The target is UPF0125 protein NB231_01014, from Gammaproteobacteria: MDHEPDPICVEVAYATADEQIILSMQARSGITVAEAIRRSGIQQRFPEIDLARQKVGIFSRPAELTQRLRHKDRVEIYRPLLADPKEMRRRRAARTGAAGRASSARR

The starting binder is an antibody Fv: VH: EVQLVESGGGLMRPGGSLKLSCAASGFTFKNYRMSWVRQTPEKRLEWVAYIFSNGKFAYYADTEKGRFTISRDNAKNTLYLQLSSLKIEDTAMYYCVRDPPSPDDQDYWGQGTSVTVSS VL: DIKMTQSPSSMYASLGERVTFTCKASQDIEDFLSWFQQRPGKSPKTLIYRADNLADGVPSRFSGSGSGQDYSLTISSLEYEDMGVYFCLQDYGKTDTFGGGTKLELK

The site spans target strands around C9, E11, S24 and R74, and neighbouring loops bearing P7, F59, R61 and R70 to K72. Binder residues are marked heavy or light, and numbering is sequential along each chain. Nothing here is measured: every structure and outcome is a model's prediction.

## Trial 1

Heavy S53 hydrogen-bonds to target E11, and light D96 forms a salt bridge with target K72. Quick check on heavy S53Y + light D96I: gain, loss, or wash?

A large predicted loss. The model cannot place the variant reliably. Both polar contacts are probably disrupted, but their costs cannot be separated.

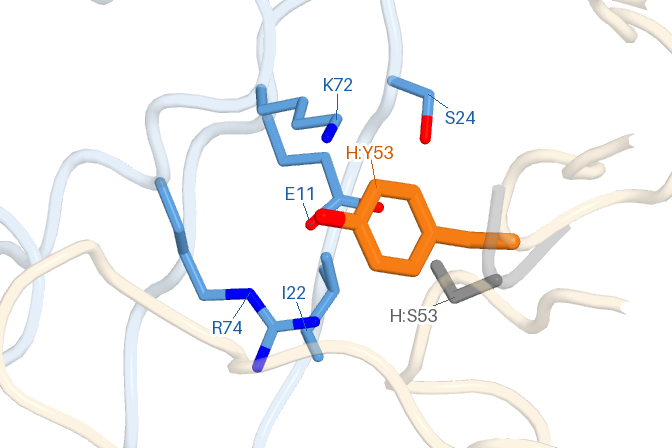
Heavy S53Y overlaid on the earlier pose near target E11 and R74, with the old side chain gray, the new orange and target residues blue. Throughout, dashed lines are the polar contacts of just the one model drawn; some don't hold up in repeat predictions, and the text doesn't count them.

## Trial 2

Heavy R33 lies against the like-charged target K72, while heavy P101 grazes target F59 and R74. Gain, loss or no change from heavy R33W + P101E?

A large computed loss, with no dependable pose. Tryptophan may crowd the site, or losing proline may loosen CDR-H3.

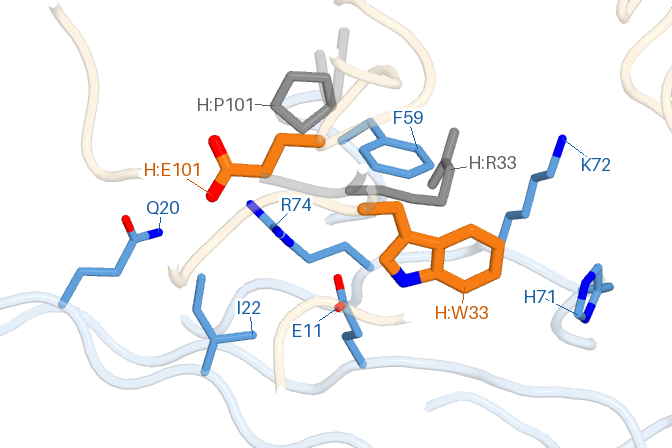
Heavy R33W + P101E overlaid on the earlier pose, near target F59, K72 and R74.

## Trial 3

Is heavy R33F, replacing only that arginine beside target K72, predicted to be the better binder?

No, it is predicted comparable, and the start remains the running best. Phenylalanine touches target E11 and K72, and heavy S53 gains hydrogen bonds, but light D96 loses its salt bridge. These changes may cancel.

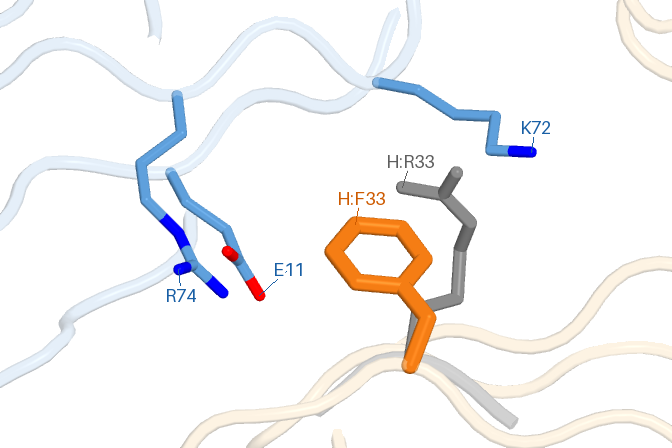
Heavy R33F with target E11, K72 and R74.

## Trial 4

Heavy F52 nestles among target C9, E11, H71 and K72. Does heavy F52L weaken or strengthen the grip?

It greatly weakens the predicted grip, and no convincing pose emerges. Leucine probably cannot fill this space as the flat ring does.

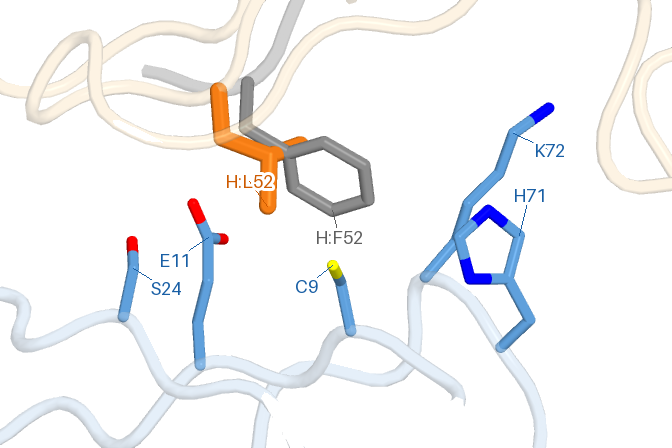
Heavy F52L with target C9, E11, H71 and K72.

## Trial 5

Heavy R33M puts a flexible, neutral side chain where arginine meets target K72. Gain, loss, or wash?

A predicted wash, so it is not kept. Methionine still touches K72, and the binder shifts, gaining hydrogen bonds through heavy K30 and S53. As with phenylalanine, removing the like charge seems to bring no net benefit.

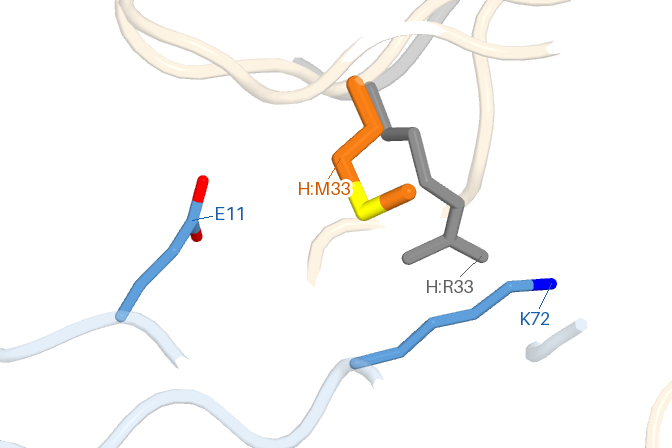
Heavy R33M near target E11 and K72, with the old binder overlaid on the new pose.

## Trial 6

Heavy F52W enlarges the ring that contacts target C9, E11, H71 and K72. Gain, loss or no change?

A predicted loss. Tryptophan touches the same residues, so the contacts do not explain it. Since leucine fares worse still, the site may prefer a ring of phenylalanine's size.

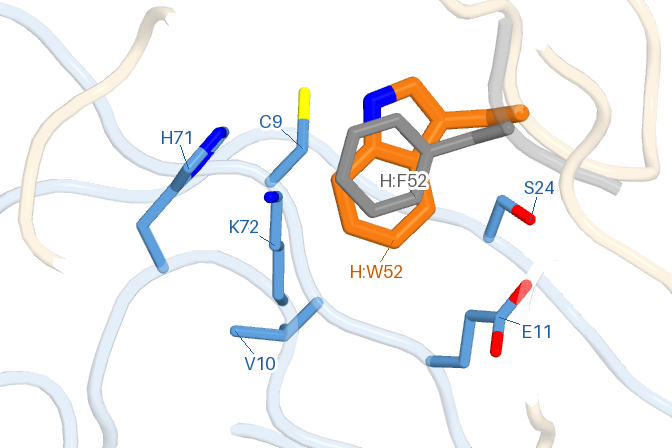
Heavy F52W near target C9, E11, H71 and K72, with the old binder overlaid on the new pose.

## Trial 7

Heavy N31 touches target I22 and hydrogen-bonds through its backbone to target R74, while heavy Y59 rests on target H71. Is heavy N31L + Y59R predicted to bind better?

No, it is predicted far worse, and its placement is uncertain. Arginine may be unwelcome beside this basic target loop, though leucine could also contribute.

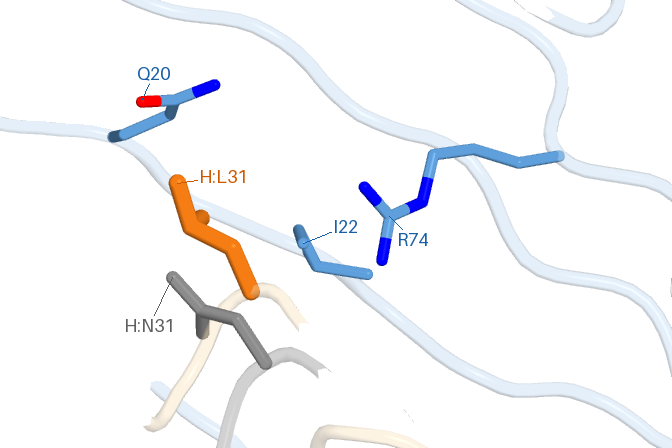
Heavy N31L with target Q20, I22 and R74.

## Trial 8

Heavy Y59M + light D96N replaces the ring on target H71 and the charged partner of target K72. Does it weaken or strengthen the grip?

It weakens the modelled grip sharply. The binder shifts, methionine only brushes H71, and asparagine offers K72 a hydrogen bond in place of the salt bridge. New hydrogen bonds elsewhere apparently cannot compensate.

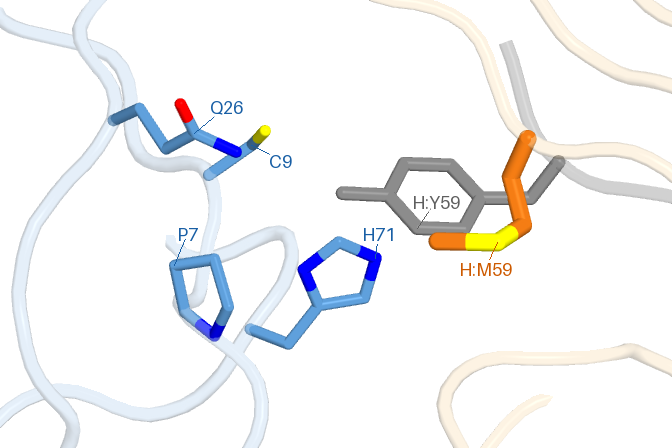
Heavy Y59M with target C9 and H71.

## Trial 9

Heavy Y50 hydrogen-bonds to target H71 and leans on target K72, and heavy F52 touches both. Is heavy Y50R + F52L a gain, loss, or wash?

A large predicted loss, without a reliable pose. F52L alone does similar damage, so arginine's own effect is unknown.

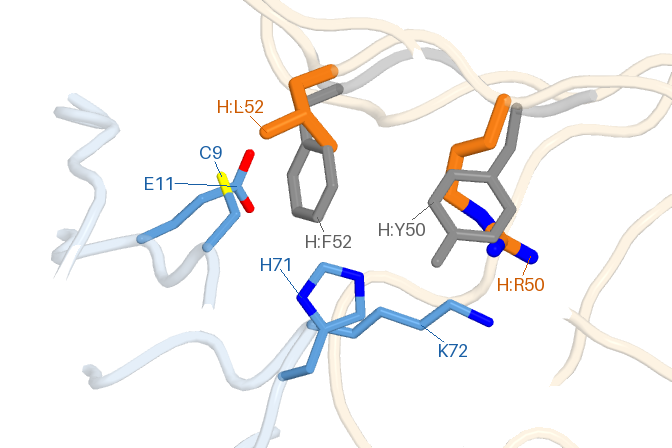
Heavy Y50R + F52L overlaid on the earlier pose, near target H71 and K72.

## Trial 10

Heavy Y59 contacts target H71, and light R50 sits near the like-charged target R61. Gain, loss or no change from heavy Y59E + light R50Y?

A large computed loss. In a shifted pose, light Y50 meets target S103, while heavy E59 hardly reaches H71. Losing the ring there may be costly, as in trial 8, but neither trial isolates it.

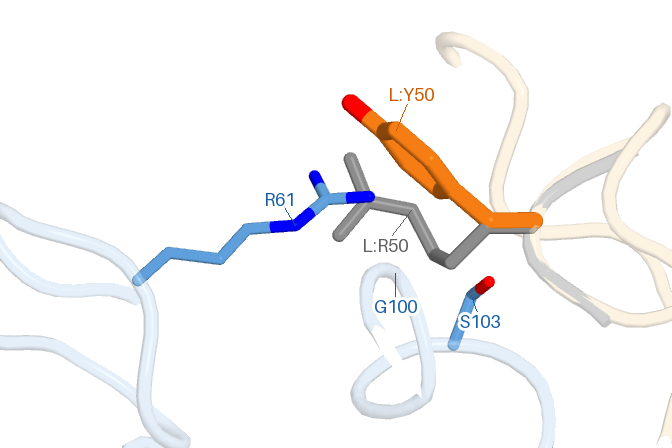
Light R50Y near target R61 and S103, with the old binder overlaid on the new pose.

## Trial 11

Heavy Y59 lies on target H71, while heavy P100 has no lasting target contact. Is heavy Y59F + P100Q predicted to be the better binder?

Yes, it is predicted better and becomes the running best. Heavy F59 touches target C9 as well as H71, and heavy Q100 still makes no steady contact. Dropping the hydroxyl may let the ring settle closer, though glutamine could help by altering CDR-H3.

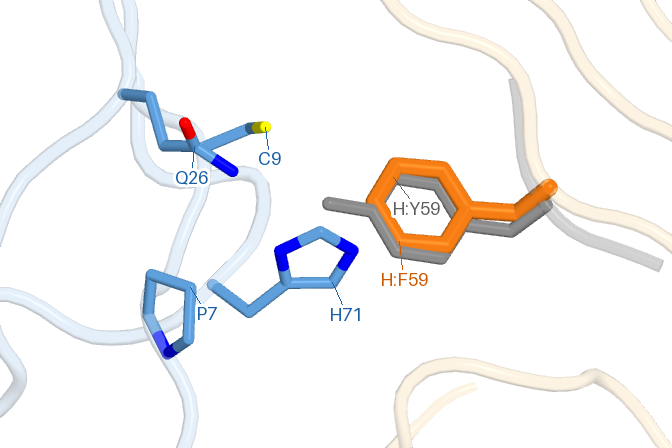
Heavy Y59F with target C9 and H71.

## Trial 12

Heavy Y50 engages target H71 and K72, and heavy F57 covers target C9, S24, M25 and Q26. Does heavy Y50S + F57S weaken or strengthen the grip?

It greatly weakens the predicted grip, leaving no trustworthy pose. Two small serines probably give up too much packing surface.

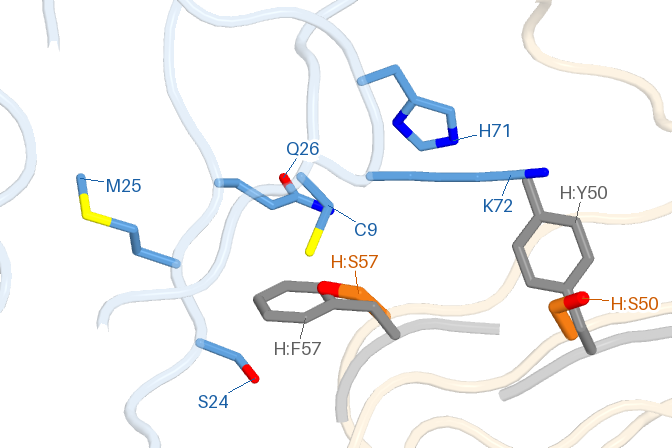
Heavy Y50S + F57S with target C9, S24, M25, Q26, H71 and K72.

## Trial 13

In the running best, heavy N54 only grazes target S24. Quick check on heavy N54D: gain, loss, or wash?

A predicted gain, and the substitution is carried forward. Aspartate sits against S24 and hydrogen-bonds to its side chain and backbone. As the pose shifts, heavy F52 reaches S24 and heavy S53 adds bonds to target E11 and R74. The carboxylate, a strong hydrogen-bond acceptor, likely anchors CDR-H2 to this strand.

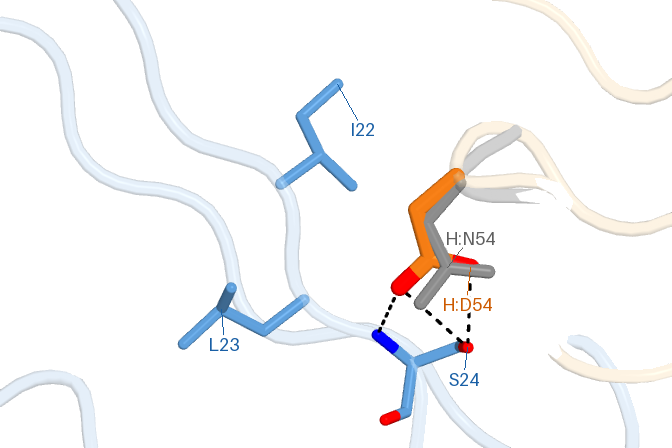
Heavy N54D near target S24, with the old binder overlaid on the new pose.

## Trial 14

Heavy D54 now bonds to target S24, and heavy D105 touches target R101. Gain, loss or no change from heavy D54N + D105S?

A predicted loss. Asparagine barely reaches S24, serine finds no steady partner, and heavy S53 loses its added bonds as the binder moves. Undoing trial 13 could explain this, leaving the part played by D105S unclear.

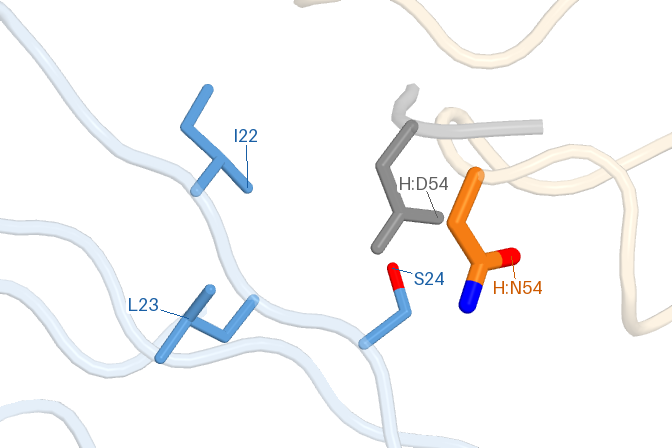
Heavy D54N with target I22, L23 and S24.

## Trial 15

Light G93 skims target H71 and K72, while light K94 hydrogen-bonds to the target P7 backbone and touches target I8 and H71. Is light G93D + K94G predicted to bind better?

No, it is predicted far worse. The pose shifts, aspartate makes no stable contact, and the new glycine only brushes H71. Losing lysine's reach is a plausible cause, though moving the glycine could also reshape CDR-L3.

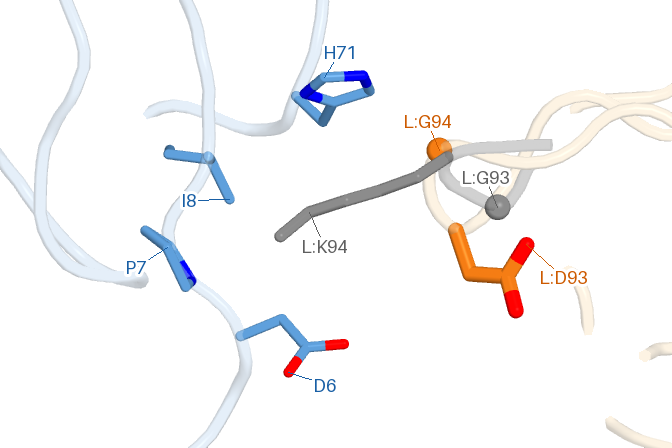
Light G93D + K94G with target P7, I8 and H71.

## Trial 16

Light D91 makes only glancing contact with target K72. Does light D91G weaken or strengthen the grip?

Neither: the predicted grip is essentially unchanged, and the running best stands. The glycine backbone hydrogen-bonds to K72, but the shifted pose brings light R50 near the like-charged target R70, perhaps offsetting that bond.

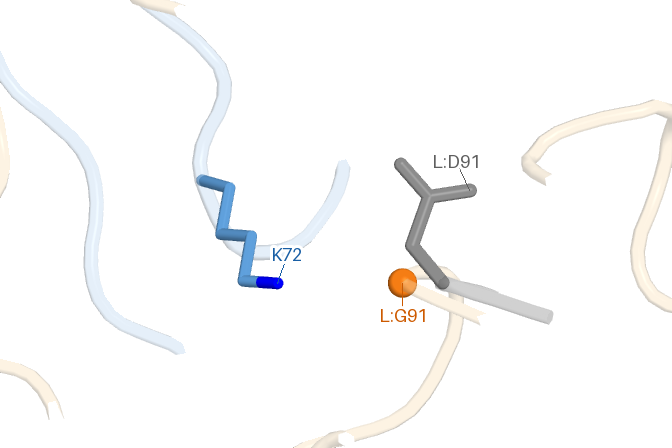
Light D91G with target K72.

## Trial 17

Heavy R33 adjoins target K72, and light F32 rests on target R70. Is heavy R33D + light F32Y a gain, loss, or wash?

A large predicted loss. Aspartate might seem a natural partner for K72, yet no reliable pose emerges, so there are no contacts to show which substitution is responsible.

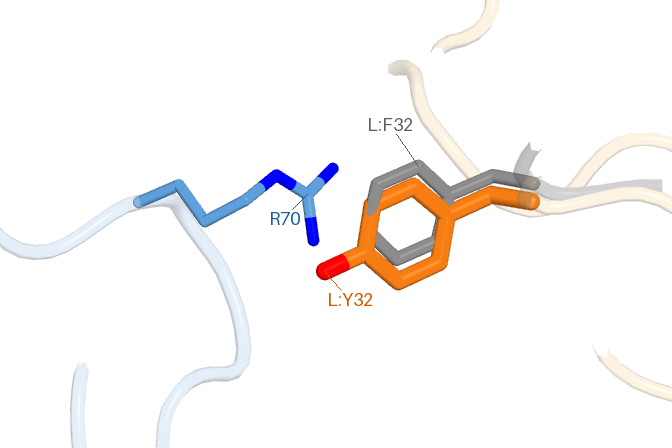
Light F32Y overlaid on the earlier pose, beside target R70.

## What does this target want from a binder?

The overall best, from trial 13, carries heavy N54D + Y59F + P100Q. It has a confidently modelled interface and is predicted to bind far better than the start.

Its sequence is: VH: EVQLVESGGGLMRPGGSLKLSCAASGFTFKNYRMSWVRQTPEKRLEWVAYIFSDGKFAFYADTEKGRFTISRDNAKNTLYLQLSSLKIEDTAMYYCVRDQPSPDDQDYWGQGTSVTVSS VL: DIKMTQSPSSMYASLGERVTFTCKASQDIEDFLSWFQQRPGKSPKTLIYRADNLADGVPSRFSGSGSGQDYSLTISSLEYEDMGVYFCLQDYGKTDTFGGGTKLELK

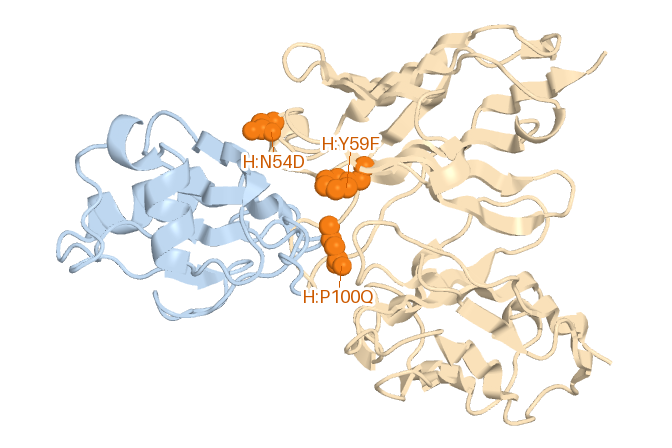
The final complex, with the target pale blue, the binder pale orange and side chains that differ from the start as orange spheres.

The predictions favor an aromatic CDR-H2 surface over target C9, H71 and K72. Phenylalanine at heavy 52 has the clearest support, outperforming both leucine and tryptophan. They also favor aspartate at heavy 54, bonding to target S24.

On the weaker evidence of paired substitutions, they favor phenylalanine at heavy 59 with glutamine at heavy 100, and keeping the rings of heavy Y50 and F57. The same holds for the polar partners: heavy S53 for target E11 and R74, light K94 for the target P7 backbone, and light D96 for target K72.

They argue against trading the central rings for small, aliphatic or charged side chains. Heavy 33 tolerates phenylalanine or methionine, and light 91 tolerates glycine, but none improves predicted binding, so removing a like charge or adding a hydrogen bond does not by itself promise a gain.